# A nanobody against a bacterial OB-fold protein

The target is an OB-fold domain-containing protein from the bacterium Endozoicomonas. The site lies toward its C-terminus, where a loop rich in hydrophobic residues sits beside the last strand and the end of the chain.

Target sequence: MKGLFFSGLCLLSLPAFSENYFPLPSPVASSEAHDYKKQSIDQVIEKSDDEELVRLSGQIIKKLKCSTYLFRDKTGEIQIQIEDDDIPQKGLLFGSPTIIKGEVTKNPSKPIVVEAEKIRYIF

Starting nanobody (VHH): QVQLVESGGGLVQPGGSLRLSCAASGFTFSSSSMSWVRQAPGEGFEWVSSIGSRGDSIDGDSAKGRFTTSRDDAKNTLYLQMSNLQPEDTGVYYCATNSREGEPGVLHSWGQGTQVTVSS

Folding the sequences together gives this model.
């Protein structure tokens, strides 16, 4: 019954199939994969839709208010929201080259905000 | 048990110079990237510079032209040579090891810092 203990590839299963290079995953349907569109801040302000997924490259400059920070690149500045649970114990590192992946939020009469989902320092 | 111990801070007049040192132990220093970070009173952390294991450094805007980051792998020591110091450079200076995979705000280990005070 458990004679096949090794299947560490249970999910890969060793069928007696031929095989098995899987050079590509089936597409799976990895419906969970997200594509963030690379954009500058001015492009986000002028062209992005509400809920659009974007990738920004710039610097976090300062905290503006609870969960809201100023982010800057060569084309401008935009507000980003970073949830407290995503902030490390010592806080964010200002001035460092940073990539933000997040979702645009546009509300009438309010500044456009990017809600950060992933933050990565580049150094 | 990574340990990072900064030293070399002190009181200096505007225009002066200081050399900070960071003694490292508990990990393979020669293969690690290292950073300097500072915190002025009442402010958040500001990135000063980073240096890779091959000795290439990247400087923040506040450091360009005035500070030089270097490392001595034989002594497991990171250095920050600061020149033309101004009151705005006052703060606590920390050395830290970098994360290779980057998480928001994660530097793997930090020292306890050394105080630099620039005052007339």
């Amino acid at each position: 019954m458990k004679g096949l203990f090794f299947s560490g590839l249970c999910l890969l299963s060793l069928p007696a199939f031929s095989e098995n290079y899987f050079p590509l995953p089936s597409p799976v349907a990895s419906s969970e994969a997200h594509d963030y569109k690379k954009q500058s801040i001015d492009q986000v302000i002028e062209k992005s839709d509400d809920e659009e997924l974007v990738r920004l490259s710039g610097q976090i400059i300062k905290k503006l208010k609870c969960s809201t920070y100023l982010f800057r690149d060569k084309t401008g500045e935009i507000q980003i929201q970073i949830e407290d649970d995503d902030i490390p114990q010592k806080g964010l590192l200002f001035g460092s080259p940073t990539i933000i992946k997040g979702e645009v939020t546009k509300n009438p009469s309010k500044p456009i905000v990017v809600e950060a989902e992933k933050i990565r320092y580049i150094f | 048990q990574v340990q990072l111990v900064e030293s070399g801070g002190g009181l200096v007049q505007p225009g002066g110079s200081l050399r900070l040192s960071c003694a490292a132990s508990g990990f393979t220093f020669s293969s690690s990237s290292m950073s300097w970070v500072r915190q002025a009173p009442g402010e958040g952390f500001e990135w000063v510079s980073s240096i890779g294991s091959r000795g290439d450094s990247i400087d923040g805007d506040s450091a360009k032209g005035r500070f030089t980051t270097s490392r001595d792998d034989a002594k497991n020591t990171l250095y920050l040579q600061m020149s033309n110091l101004q009151p705005e450079d006052t703060g606590v200076y920390y050395c830290a090891t970098n994360s290779r995979e980057g998480e928001p705000g994660v530097l793997h280990s930090w020292g306890q810092g050394t105080q630099v005070t620039v005052s007339s």

All structures and effects described here are model predictions, with no experimental test behind them. Residues are numbered sequentially along each chain, rather than by an antibody scheme.

At the start, the binder's framework holds the target loop. Binder F45 and W110 lie against target K90, V37 meets target L93, and W47 covers target L93, S96, P97 and F123. Both F45 and W47 form backbone hydrogen bonds with target F94. The target's last residue, F123, also touches binder S50 in CDR2 and N98 and L107 in CDR3.

## Around the target's terminal phenylalanine

Round 1 combines S35Q, S50T and P104A, and predicted binding is much weaker. Originally, binder S50 rests against target F123, S35 in CDR1 grazes the same residue, and P104 grazes target Y121. The variant cannot be placed reliably, so its contacts are unknown. The starting sequence remains the best design so far.

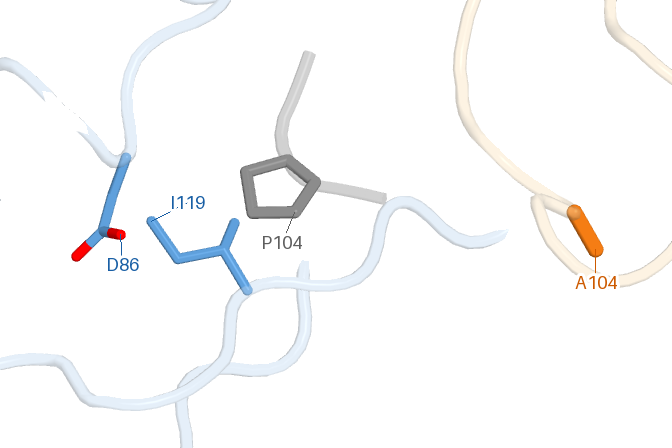
P104A is overlaid on the earlier pose near target D86 and I119, with the old side chain gray, the new one orange and target residues blue. In every panel, a dashed line is a polar contact in that particular model; the text follows the consensus of the predictions, so the two can differ.

Round 2 makes S50R alone, which is predicted to impair binding severely. A small serine against target F123 becomes a long, charged arginine, and no dependable binding mode emerges. There is probably too little room for arginine beside the ring.

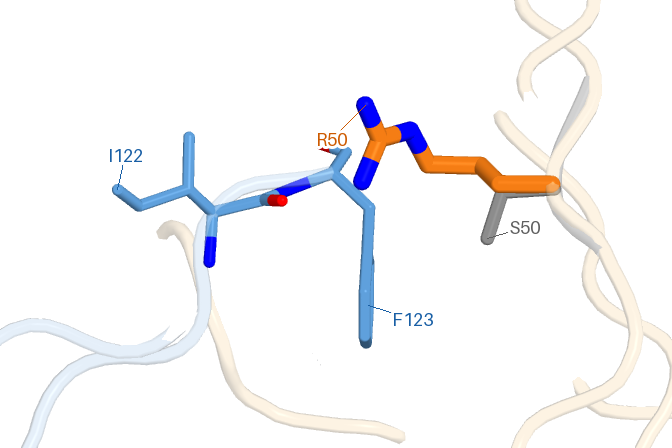
S50R is overlaid on the earlier pose beside target I122 and F123.

In round 3, G105I, V106I and L107R make predicted binding far weaker. Of the original residues, only L107 has a substantial contact, with target F123. Putting a charge at this hydrophobic contact is a plausible cause, but the new pose is uncertain and the changes are not separated.

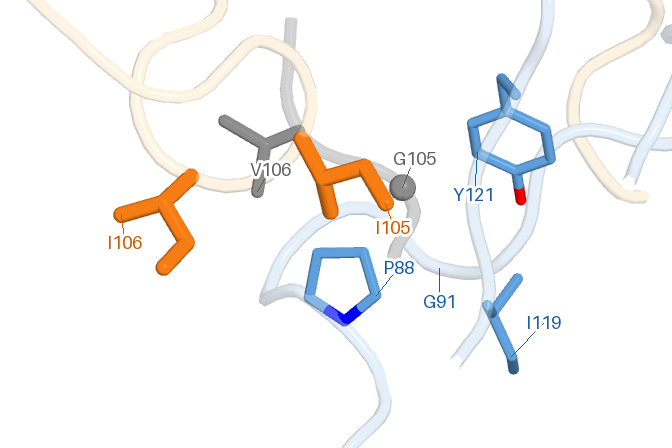
G105I and V106I are overlaid near target P88, G91, I119 and Y121.

Round 4 brings S50G, N98T and G105R, with a large drop in predicted binding. Binder S50 and N98 both lie against target F123; glycine removes one side chain and threonine reshapes the other. That may loosen the fit, although there is no trustworthy pose to check.

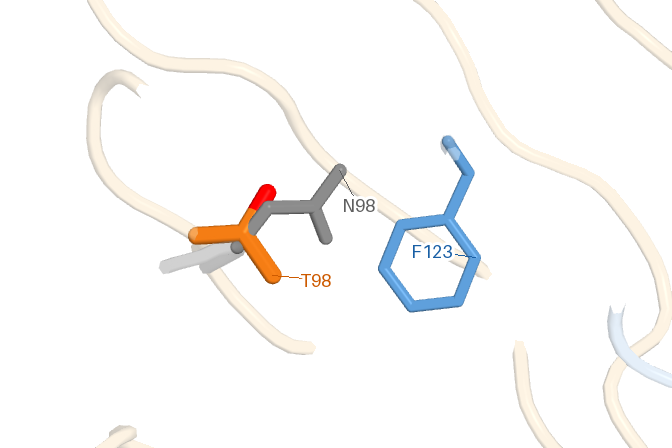
N98T is overlaid on the earlier pose beside target F123.

Round 5 tries G105N, and predicted binding is about the same. The glycine only brushes target Y121, and asparagine finds no lasting contact. Position 105 evidently need not be glycine, but the change is not kept.

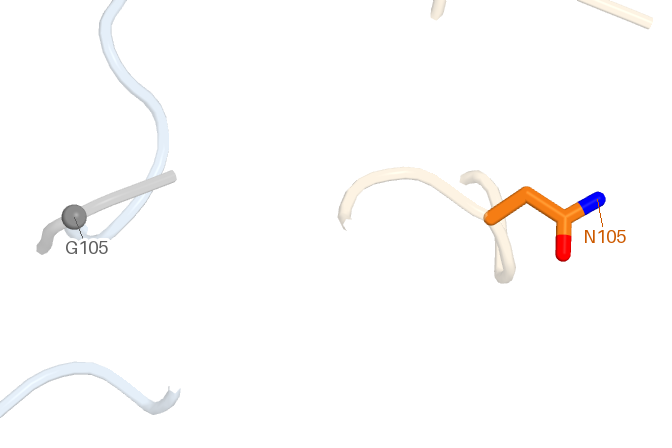
G105N is shown in the new pose, with no target residue close enough to draw.

S35R, N98Q and E103D, in round 6, are predicted to impair binding. Binder E103 has no steady partner in the starting design, while the other two changes lengthen side chains next to target F123. Crowding is possible, but the variant's placement is unresolved.

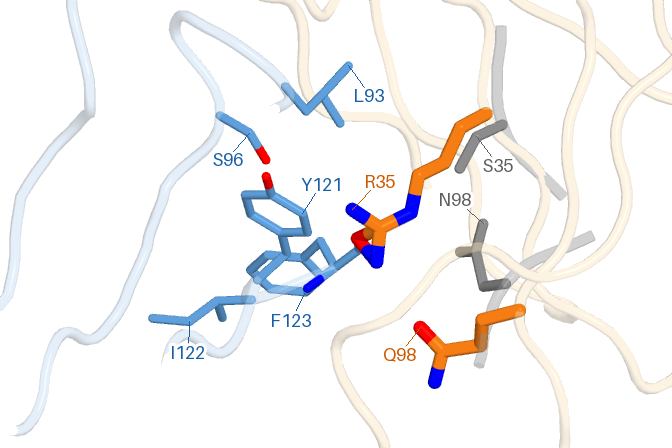
S35R and N98Q appear with target L93, S96, Y121, I122 and F123.

Round 7 joins S50L, G105L and V106T, giving much weaker predicted binding. Among these positions, only S50 presses against the target, at F123, and the variant has no reliable pose. Leucine might seem a natural partner for phenylalanine, but a hydrophobic side chain helps only where it fits.

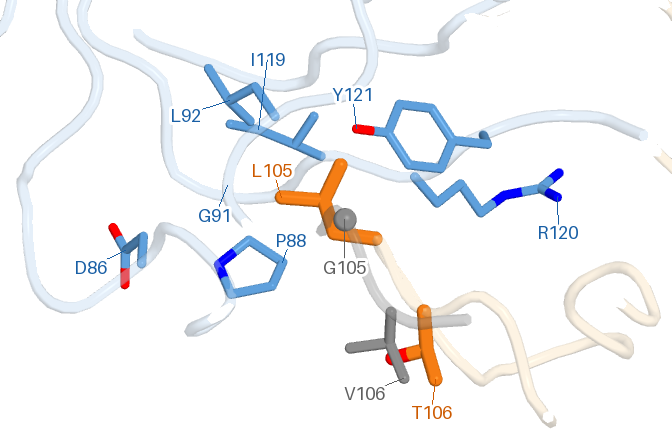
G105L and V106T appear with target residues including P88, L92 and Y121.

With S35M, N98G, P104R and G105P in round 8, predicted binding falls sharply. The N98 side chain that meets target F123 is removed, and moving proline from 104 to 105 alters how CDR3 can bend near target Y121. Either could matter, and the modelled complex is too uncertain to decide.

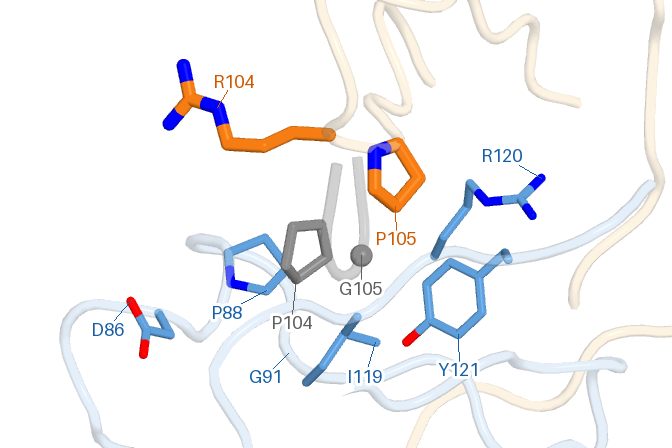
P104R and G105P are overlaid near target residues including I119, R120 and Y121.

## CDR3 and the edge of the site

Round 9 makes E101Y and leaves predicted binding essentially unchanged. The pose shifts, but neither glutamate nor tyrosine holds a target contact, so the aromatic ring seems to add nothing here. The change is dropped.

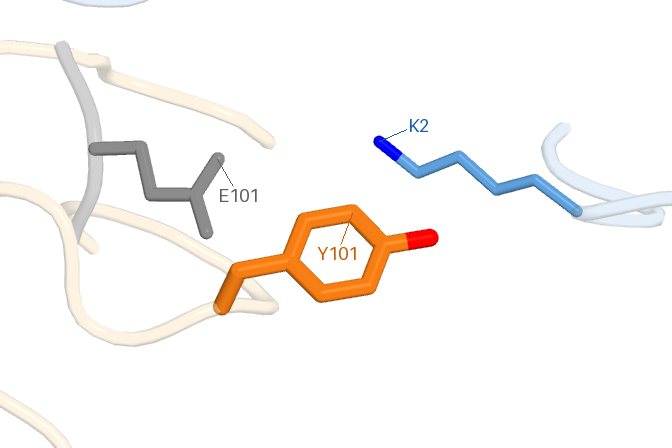
E101Y is shown in the new pose with target K2.

Round 10 combines S35T, N98Y, E101R and G105N, which are predicted to impair binding greatly. No clear pose remains. Since G105N is neutral alone, suspicion falls on the others, perhaps on the bulky tyrosine replacing N98 against target F123.

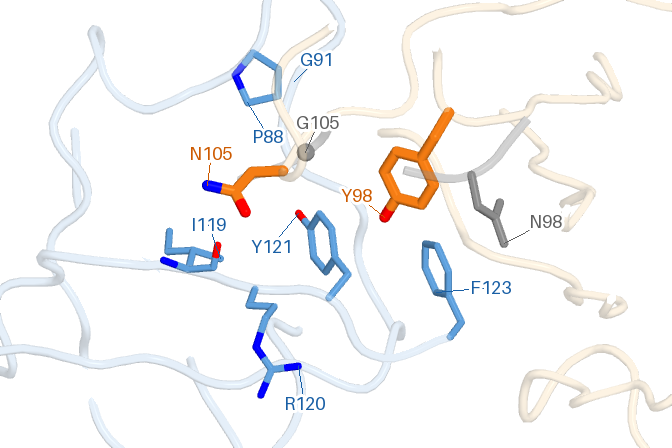
G105N and N98Y are overlaid near target residues including Y121 and F123.

In round 11, S35G weakens predicted binding. Both serine and glycine only graze target F123. The binder shifts: its S33 gains a hydrogen bond to the backbone of F123, its A96 meets that same residue, and its W47 reaches target G95. These gains do not explain the loss, a reminder that added contacts need not mean a better design.

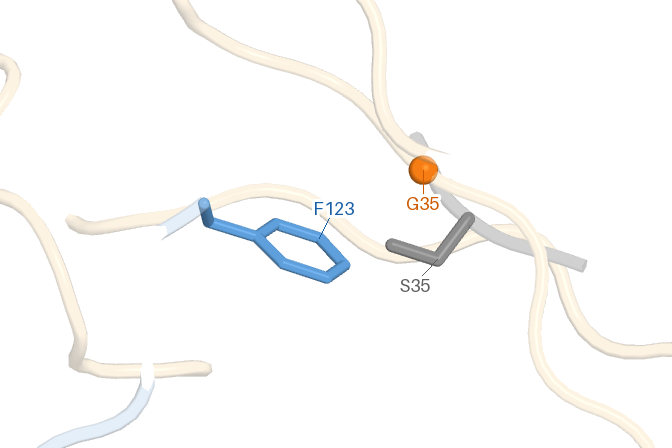
S35G appears beside target F123.

Round 12 tests G102Y, and predicted binding is far weaker. The glycine has no steady target contact, yet the variant cannot be positioned with confidence. Lost contacts cannot account for this; the loop may need glycine's small size or backbone freedom.

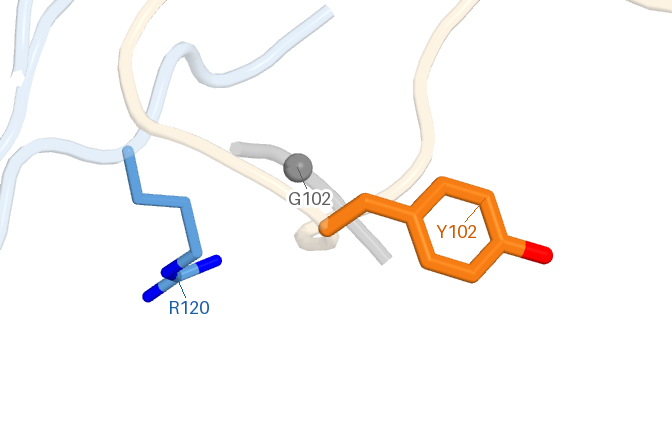
G102Y is overlaid on the earlier pose near target R120.

Round 13 tests P104Y, which is predicted to improve binding. Where proline only brushes target Y121, tyrosine rests on target I99 and R120. The pose shifts, binder G105 forms a backbone-to-backbone hydrogen bond with target Y121, and binder R100 bonds to the backbone of target F123. Both the new ring and release from proline's rigidity could contribute. This becomes the best design so far.

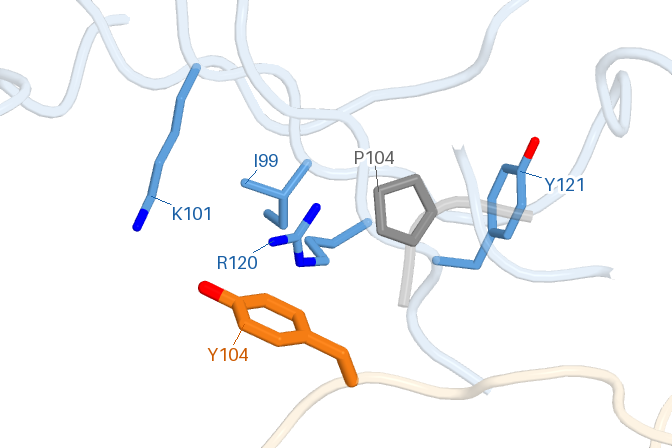
P104Y is shown in the new pose with target I99, K101, R120 and Y121.

## CDR3 along the target's last strand

Round 14 applies R100F, Y104I, V106A and S109Y to that design, and predicted binding is weaker. In a shifted pose, binder F100 lacks the hydrogen bond to target F123, and I104 does not keep the contacts with target I99 and R120. Binder A106 makes only glancing contacts and Y109 none that last, so little appears to offset the losses.

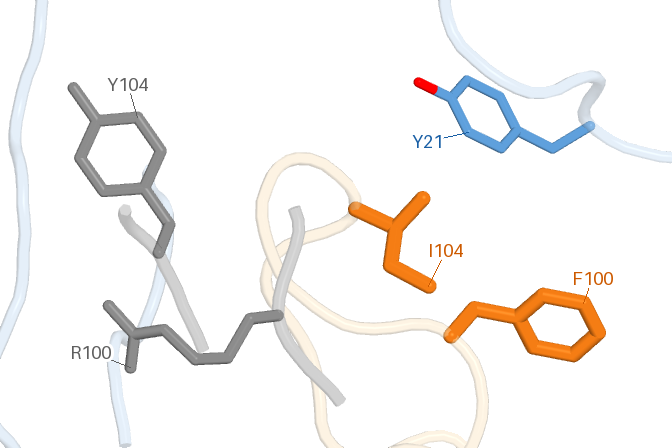
Y104I and R100F are shown in the new pose with target Y21.

R100M, E101I and S109Y, in round 15, are predicted to impair binding. Methionine loses arginine's hydrogen bond to target F123 and merely skims target P23 and L24. The pose moves, binder Y104 leaves target R120, and I101 and Y109 find no stable partners. This round and the previous one both remove a hydrogen-bond donor at 100, but they also share S109Y, so the cause stays open.

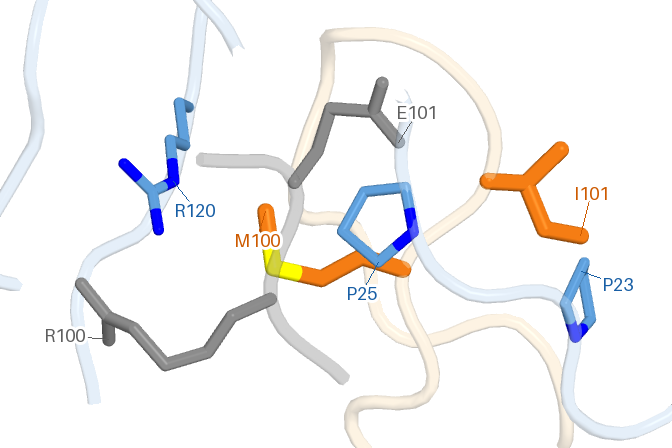
R100M and E101I are shown in the new pose with target P23, P25 and R120.

Round 16 introduces S99K, Y104G and G105A, and predicted binding is much stronger. Binder A105 keeps the backbone bond to target Y121 and adds contact with target F123. Glycine gives up the tyrosine's packing, and K99, like the serine before it, has no steady partner. As the pose shifts, binder E101 settles against target R120 with a backbone hydrogen bond, F45 reaches target G91, and R100 loses its bond to target F123. A flexible glycine followed by a compact alanine may let CDR3 seat more closely, though no single change can take the credit. All three are carried forward.

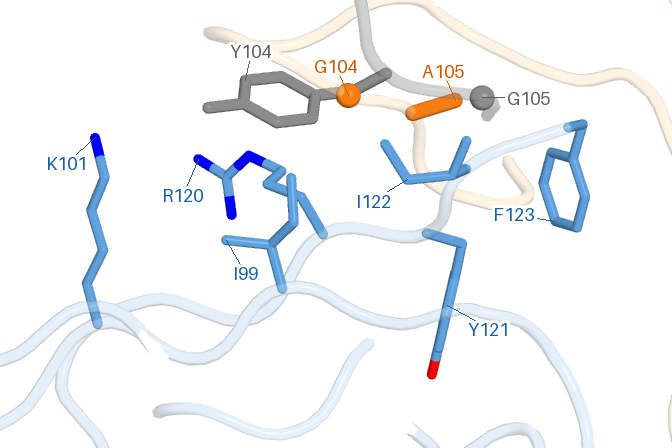
Y104G and G105A appear with target I99, K101 and R120 through F123.

In round 17, I58Q, R100Y, E101D and H108D are predicted to improve binding. Binder Y100 restores a hydrogen bond to the backbone of target F123. The shorter D101 loses glutamate's backbone bond but retains the packing and salt bridge with target R120. Binder Q58 touches target F123 as isoleucine does, and position 108 still has no steady contact. Elsewhere, binder V106 meets target R120, and E103 leaves target R55 and I99 for K118. The gain may reflect this rearrangement as a whole, and all four changes are kept.

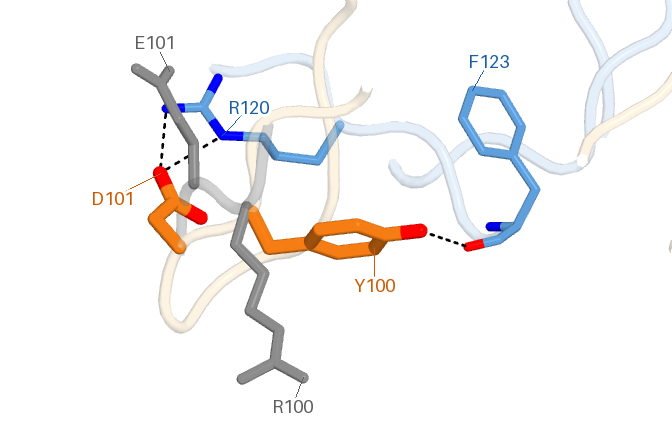
E101D and R100Y appear with target R120 and F123.

Round 18 makes D101W alone, and predicted binding is weaker. Tryptophan cannot form the salt bridge and hardly touches target R120. Binder V106 also loses that arginine, while E103 moves from target K118 back to R55. An acid at binder position 101, dispensable in round 9, seems to matter once the loop lies against target R120.

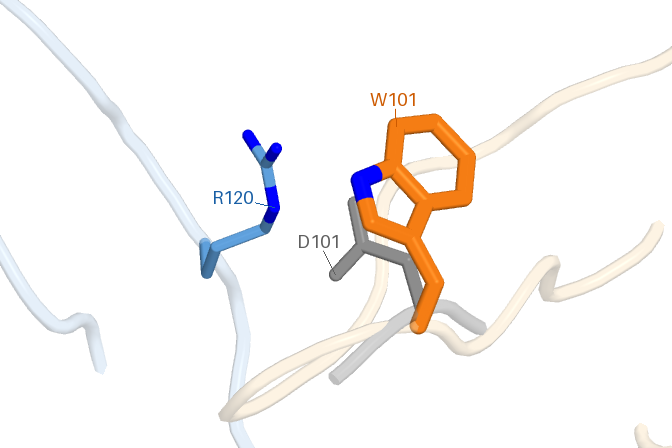
D101W appears beside target R120.

## What this target wants from a binder

The best design overall comes from round 17, with a confidently modelled interface and much stronger predicted binding than the start. It carries I58Q, S99K, R100Y, E101D, P104G, G105A and H108D.

Final sequence: QVQLVESGGGLVQPGGSLRLSCAASGFTFSSSSMSWVRQAPGEGFEWVSSIGSRGDSQDGDSAKGRFTTSRDDAKNTLYLQMSNLQPEDTGVYYCATNKYDGEGAVLDSWGQGTQVTVSS

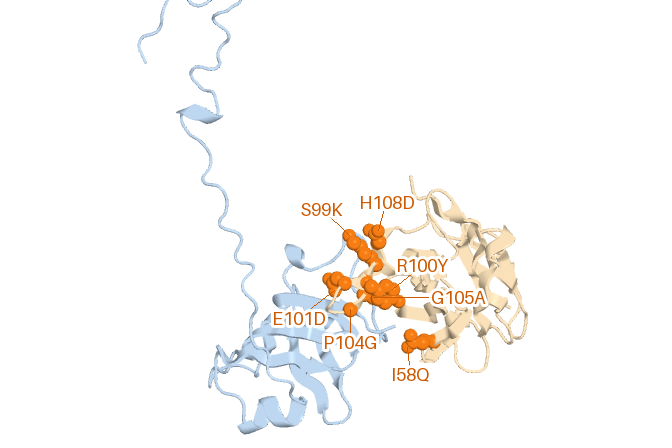
The final complex shows the target in pale blue and the binder in pale orange, with side chains that differ from the start as orange spheres.

The predictions favor a hydrophobic, largely aromatic framework surface, made of V37, F45, W47 and W110, against the target loop from K90 to P97, with backbone bonds to target F94. These binder positions are never varied, so their role is inferred from contacts alone.

Around target F123, the favored binder has a small serine at 50, asparagine at 98, a compact alanine at 105 and a hydrophobic leucine at 107, joined by W47 and Q58. A hydrogen-bond donor at 100, here tyrosine, reaches the target's terminal backbone. Along the last strand, the predictions favor glycines at binder positions 102 and 104, a backbone bond from A105 to target Y121, and acids facing basic residues: binder D101 with target R120, and binder E103 with target K101 and K118.

The predictions argue against arginine at binder position 50, tyrosine at 102, glycine at 35, and tryptophan in place of the paired acid at 101. Every variant altering S35, S50, N98 or L107 also fares worse, though mostly alongside other changes. They favor preserving these neighbors of target F123 while adjusting the shape and charge placement of CDR3 beside them.